Mutating a nanobody against a LytTR family transcriptional regulator

The target is a LytTR family transcriptional regulator from Chitinophagaceae, possibly a single domain of it: MDQQEWKACAFPHPEKYKRRFLIRINEKLIPIGVEDIAYFFVDNNITFIRTTDDKRYVLEHSLTELQSLLDPAQFFRINRAHLICFNAITGITVHHSGRLRLTLVPPFREEVFVSRDKVPDFKRWIGG

The starting nanobody, numbered sequentially along its chain, is: EVQLVESGGGQVETGGSLRLSCQASGSGPNLYNRAWFRQRPGKEREFVATINRKGTSTTYGSSVKGRFTISRDNAKSTVYLQMNSLKPEDTAVYYCYAWRYRSGSWGQGTQVTVSS

Modelled complex:
């Protein structure tokens, strides 16, 4: 019992994370694979997917819910409004406010910051 | 997993044109989204253009839109940046980036210098 339970709890297994989202637009259903998501963002309390091919879709999940559904090795919550895939980050700049400014691909319209309270965890996440 | 080699940089007069190339080698290079970035003197690296793995969708930075065109030739595993109507402000080291969900790679960069 010990050995099997230990292996089951040793680390997250990729198959238990969400692999795709089903997006409803009027009468159409569009499956969006997690591999095609660059980042999620919130605007006016609406959650959006931003895809790697620069499309946007509305999603009913909160970013907090998405964090529990997605592989934490691949997605990180950098602030209240952004949940970012690692390889969508194309630049990291130290800001005098104690925050980190990110550049993303596809680019986001506003400046994107890792909030000050999340900077230590973010550095561990990109370093390890 | 992929290696990227930029070429086509050089010196050109204002109003001129250059075509940059970024050839990918290694495992599955056509599965990657591709992008161009540049770093101007004394500035941070900035987004120039991106193209998806199928070549069906492109996005441009506002300072280059209408003047630059990104394209890809998957038979050659190569991405191009056609730069027209060049300005001194376009002087930079240009880098290509290839990325997918679990993998990302940068090229070494190629210098573009636009003289007045």

Every structure and binding outcome here comes from prediction, and none has been measured.

The first variant is W99F, in the nanobody's CDR3, where tryptophan rests against the target's A38, T52, N87, A88 and V105. Predicted affinity decreases sharply, and the complex cannot be modelled reliably. Phenylalanine's smaller ring probably covers too little of this patch. The starting design remains the running best.

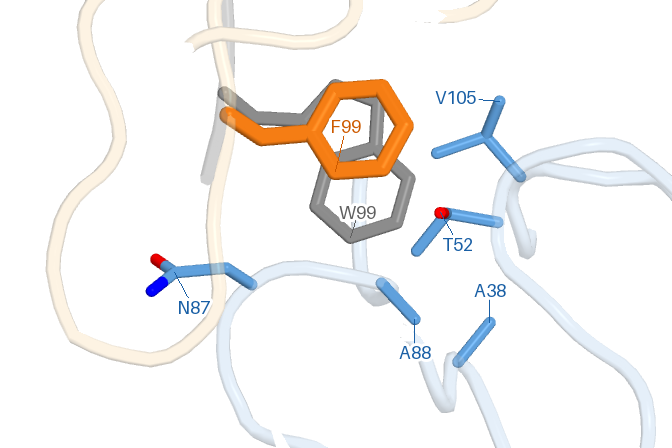
W99F beside target A38, T52, N87, A88 and V105, with the old side chain gray, the new one orange and target residues blue. Dashes in these pictures mark polar contacts in a single prediction; the text follows the consensus of the predictions, so the two can differ.

T50L+T59K changes two CDR2 threonines. T50 only grazes target V105, while T59 touches and hydrogen-bonds to target D54. The modelled interaction gets stronger, making this the running best. L50 meets target P106, and K59 lies against target P107 and forms a salt bridge with D54, although the nanobody's E44 and W99 give up some contacts. Pairing lysine with aspartate is a plausible source of the gain, but the two mutations are not separated here.

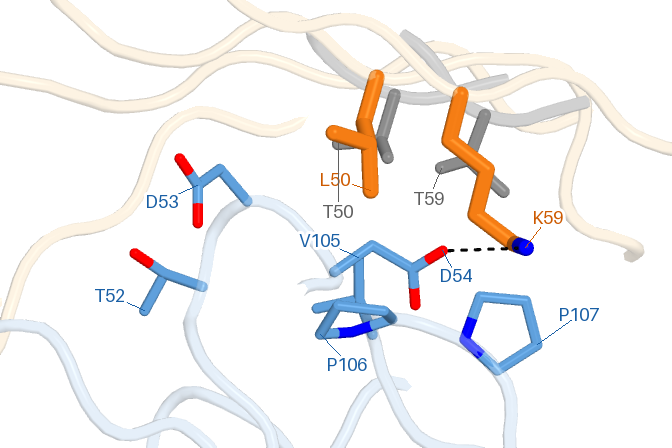
T50L+T59K with target D54, V105, P106 and P107.

In L50I+R53L, the residues replaced are the leucine on target P106 and a CDR2 arginine that forms a salt bridge with target D36. The pair is computed to be highly unfavorable, with no dependable binding mode. Leucine cannot supply the arginine's charge, though either mutation could be responsible.

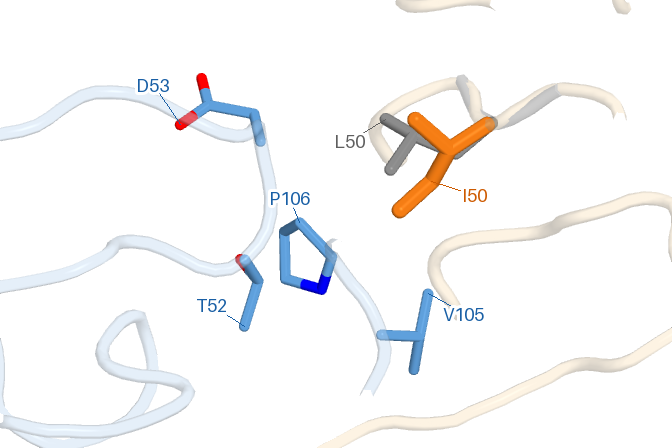
L50I, overlaid on the earlier design's pose, near target V105 and P106.

L50V alone shortens the side chain that touches target P106. Predicted affinity falls steeply, and the nanobody finds no convincing placement. Hydrophobicity alone does not seem to be enough here, but the contacts do not explain so large a loss.

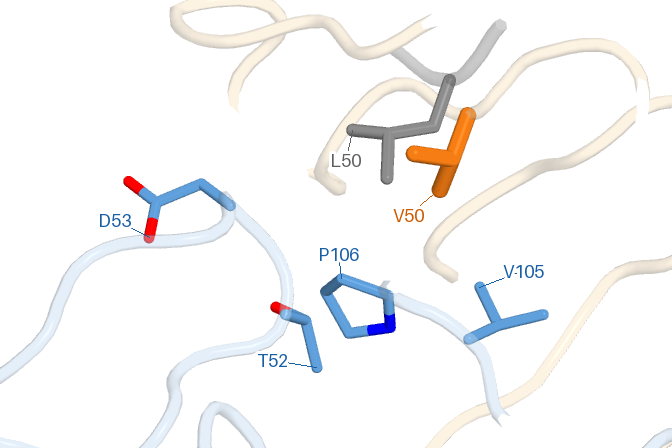
L50V near target T52, D53, V105 and P106.

Next, L50I+R102S alters the same contact with target P106, along with a CDR3 arginine that pairs with target D71 and leans on Q74. The modelled interaction becomes much weaker, and the arrangement of the complex is uncertain. Serine cannot make the salt bridge, but isoleucine may share the blame.

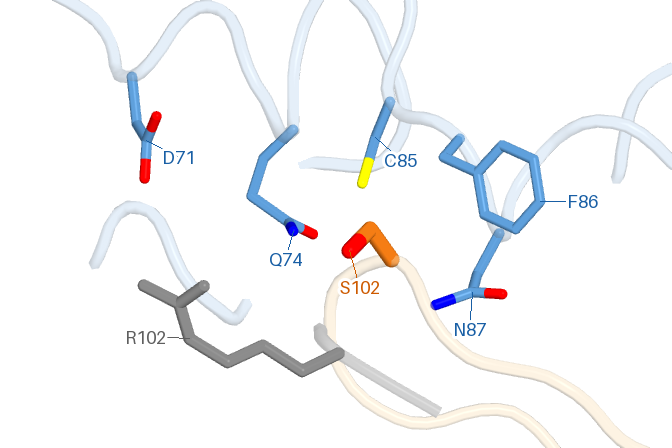
R102S, overlaid on the earlier design's pose, near target D71 and Q74.

Y101V replaces a CDR3 tyrosine that lies against target V34, E35, Q74 and F75 and hydrogen-bonds through its backbone to N87. Predicted affinity decreases. Valine keeps the backbone bond and the contacts with E35 and Q74, and adds target C85, but loses V34 and F75. It is probably too short to reach those two hydrophobic residues.

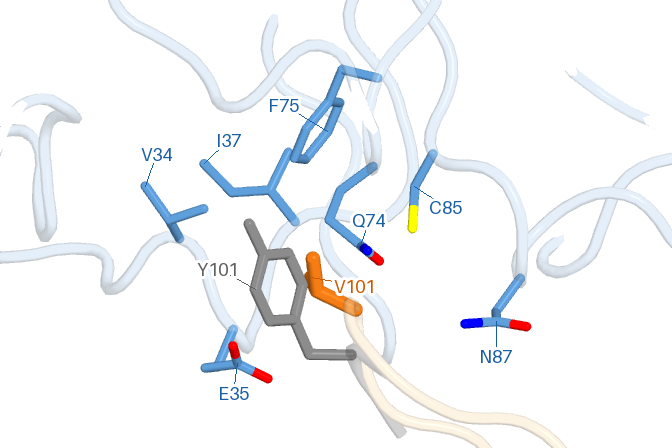
Y101V among target V34, E35, Q74, F75, C85 and N87.

S57G removes a CDR2 side chain that touches target D53 and hydrogen-bonds to its backbone and to target K55. This is computed to be favorable, and it joins the running best. Glycine hardly contacts D53, while the nanobody's N33 now rests on target T52. The contacts offer little explanation, though glycine's flexibility may let the loop settle more comfortably.

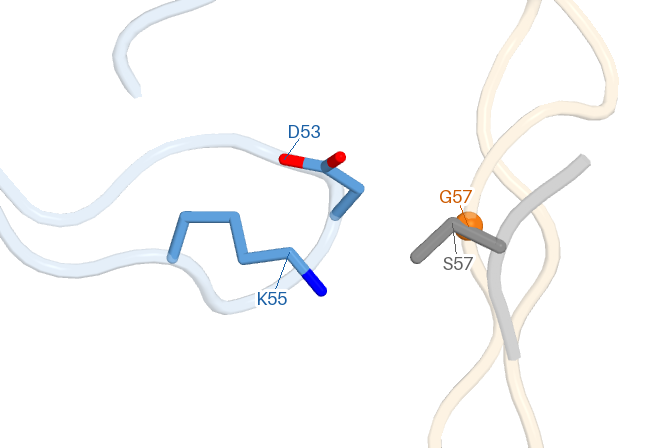
S57G beside target D53 and K55.

W99L returns to the CDR3 tryptophan, which now sits against target N87 and V105. The modelled interaction weakens greatly, leaving no trustworthy structure. Together with the phenylalanine result, this suggests that the site needs tryptophan's broad double ring.

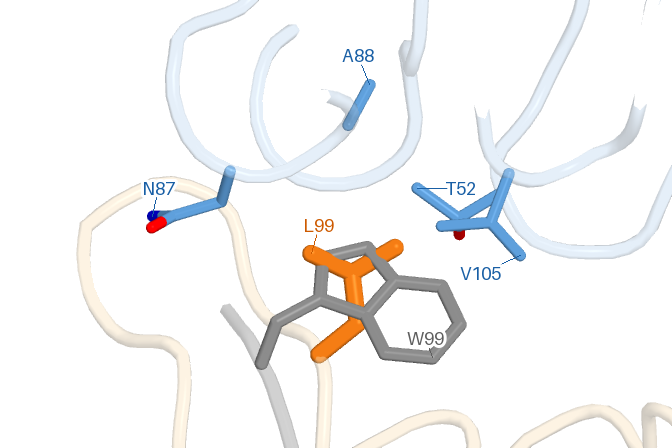
W99L with target T52, N87, A88 and V105.

Y101G+G104R changes the tyrosine on target V34, E35, Q74 and F75, and a CDR3 glycine that just brushes target N87. Predicted affinity drops a long way, and no reliable complex emerges. Glycine would leave the tyrosine's patch bare, and arginine might crowd N87.

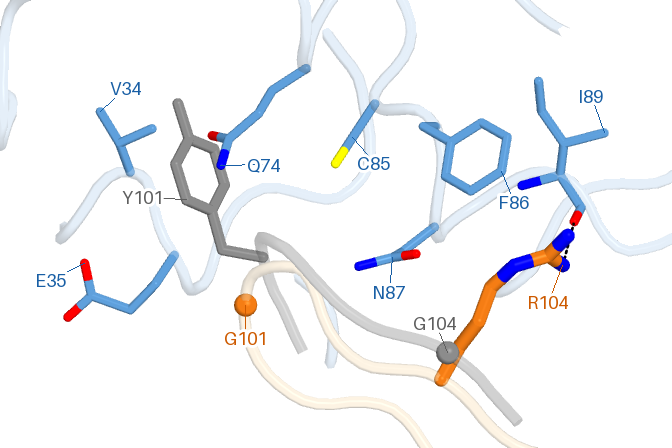
Y101G+G104R with target V34, E35, Q74 and N87.

L50Y+Y101W puts larger aromatics in place of the leucine on target P106 and the tyrosine on the target's V34 and F75 patch. The combination is computed to be strongly unfavorable, without a well-defined binding mode. One or both rings may be too bulky.

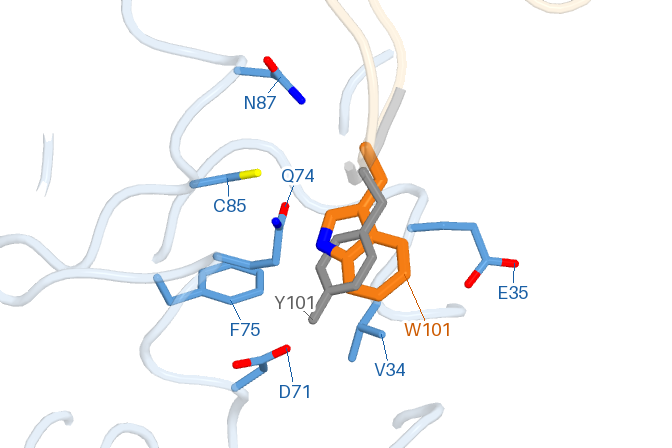
Y101W near target V34, E35, Q74 and F75.

With R53E+S103N, the mutations fall on the arginine paired with target D36 and a CDR3 serine at the edge of target N87. The modelled interaction is far weaker, and the nanobody's position is unresolved. Glutamate would face the target's acidic E35 and D36, so repulsion is a likely cause, although S103N may contribute.

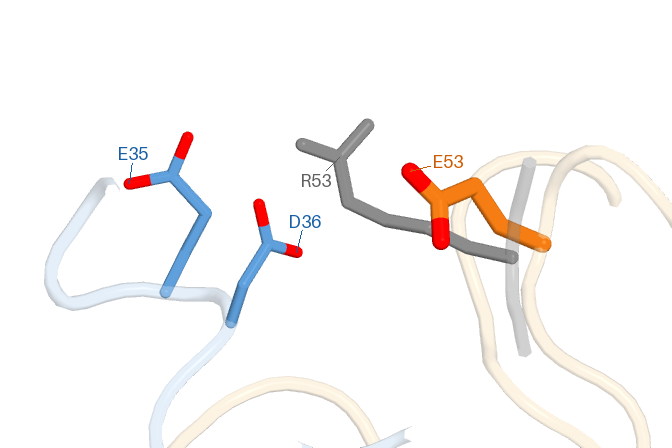
R53E, overlaid on the earlier design's pose, near target E35 and D36.

R53Y+R102N exchanges two arginines, which form salt bridges with target D36 and D71 respectively. There is a large decrease in predicted affinity. Y53 only skims D36, N102 only skims target Q74 and N87, and the nanobody's N33 leaves target T52. Losing both charge pairs is the simplest explanation.

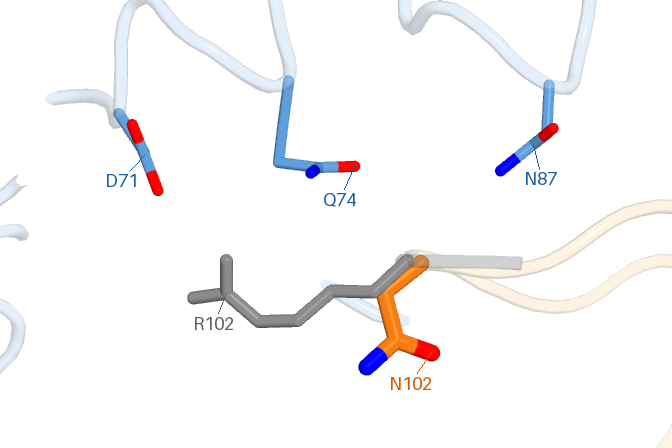
R102N near target D71, Q74 and N87.

T56R+G104N changes a CDR2 threonine with no lasting target contact and the glycine next to target N87. The result is computed to be very unfavorable. R56 finds no steady partner, while N104 touches and hydrogen-bonds to N87. Elsewhere, the nanobody's N52 gains a hydrogen bond to target D53, and its Y97 loses target V105. These contacts do not account for the size of the loss, and extra hydrogen bonds evidently guarantee nothing.

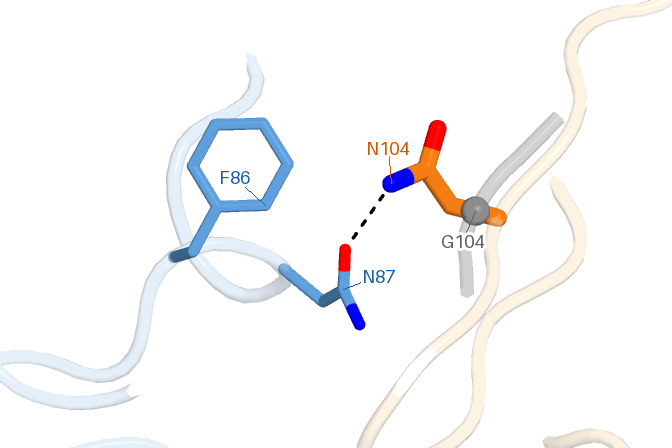
G104N beside target F86 and N87.

Y97D+R102F replaces a CDR3 tyrosine that hydrogen-bonds to the backbone of target N87 and covers T90 and V105, plus the arginine paired with target D71. Predicted affinity decreases heavily, with no credible model of the complex. Aspartate would put a charge against a largely nonpolar surface, and phenylalanine cannot form the salt bridge, so either could be costly.

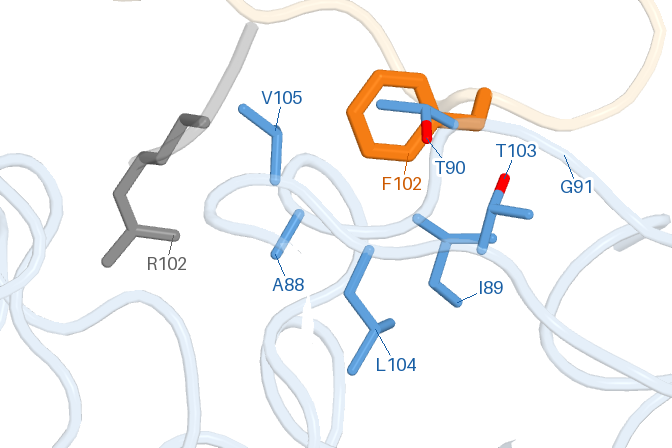
R102F, overlaid on the earlier design's pose, with target A88, I89, T90 and V105 drawn.

R53K+Y101V alters the arginine paired with target D36 and the tyrosine against target V34, E35, Q74 and F75. The modelled interaction gets much weaker. Lysine keeps the salt bridge, and valine again trades V34 and F75 for target C85. Y101V cost less on its own, hinting that lysine is an imperfect substitute for arginine, although that test came before S57G.

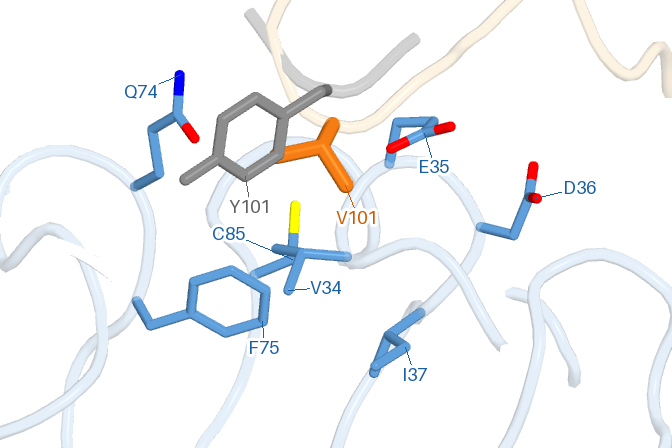
Y101V with target V34, E35, Q74, F75 and C85.

L50T+Y101I restores the original threonine in place of the leucine on target P106, and changes the tyrosine on target V34, E35, Q74 and F75. Predicted affinity increases, and this becomes the running best. T50 sits against target V105. Isoleucine keeps all four of the tyrosine's partners and the backbone bond to N87, so its extra carbon may provide the reach that valine lacks. The nanobody's W99 also regains target A38 and T52, and its N52 meets T52. Neither mutation can be credited alone.

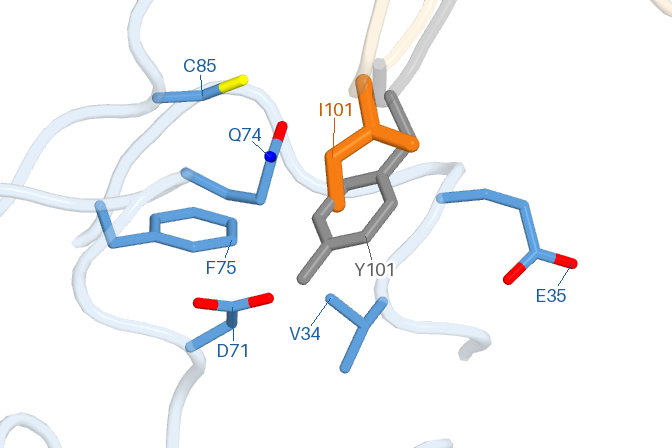
Y101I among target V34, E35, Q74 and F75.

Y97R+R100Y changes the tyrosine that contacts target N87, T90 and V105, and a CDR3 arginine whose backbone hydrogen-bonds to N87. It is computed to be highly unfavorable, and the binding mode cannot be pinned down. A charge may again suit position 97 poorly, though R100Y could also disturb the loop.

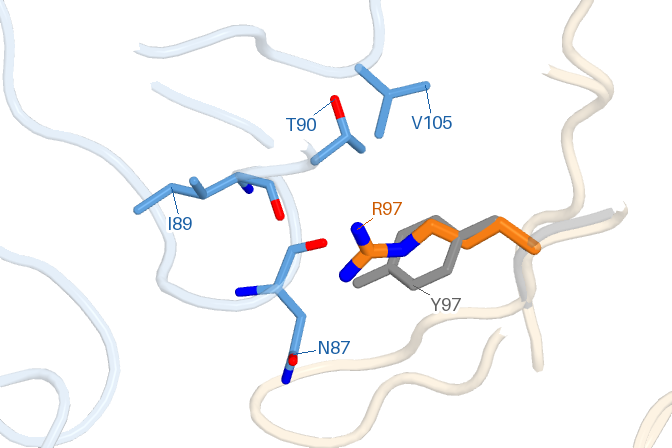
Y97R, overlaid on the earlier design's pose, near target N87, T90 and V105.

The best design overall carries S57G+T59K+Y101I, with position 50 back at threonine. Its interface is modelled with confidence, and its predicted affinity is far higher than at the start. Its sequence is: EVQLVESGGGQVETGGSLRLSCQASGSGPNLYNRAWFRQRPGKEREFVATINRKGTGTKYGSSVKGRFTISRDNAKSTVYLQMNSLKPEDTAVYYCYAWRIRSGSWGQGTQVTVSS

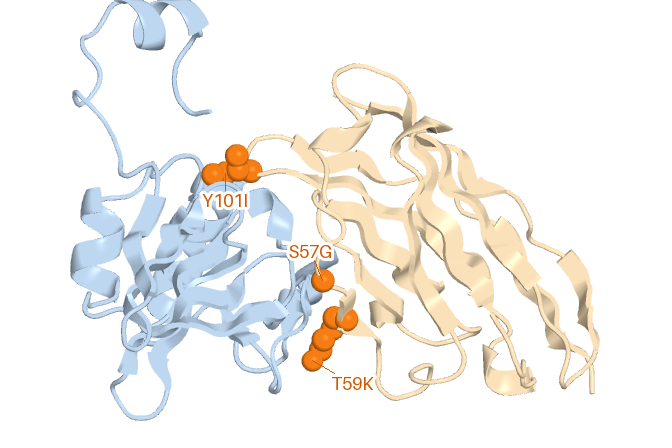
The final complex, with the target pale blue, the nanobody pale orange and side chains that differ from the start as orange spheres.

For this target, the predictions favor a CDR3 built around tryptophan at 99, covering target A38, T52, N87, A88 and V105. Beside it they favor tyrosine at 97 and a side chain at 101 that reaches target V34 and F75, as isoleucine and tyrosine do. Nanobody positions 97, 100 and 101 all hydrogen-bond to target N87, while the framework's F37, F47 and W106 cover target T90, V105 and P107, and its E44 pairs with target R101.

In CDR2, the predictions favor positive charge facing the target's acidic residues, with R53 against E35 and D36, the nanobody's K54 against D36, and K59 against D54. Glycine suits position 57, and threonine or leucine fits at 50. They argue against smaller residues at 99 and valine at 50 or 101. More tentatively, since the evidence comes from paired mutations, they argue against replacing R53, R102 or G104, placing a charge at 97, or adding larger rings at 50 and 101.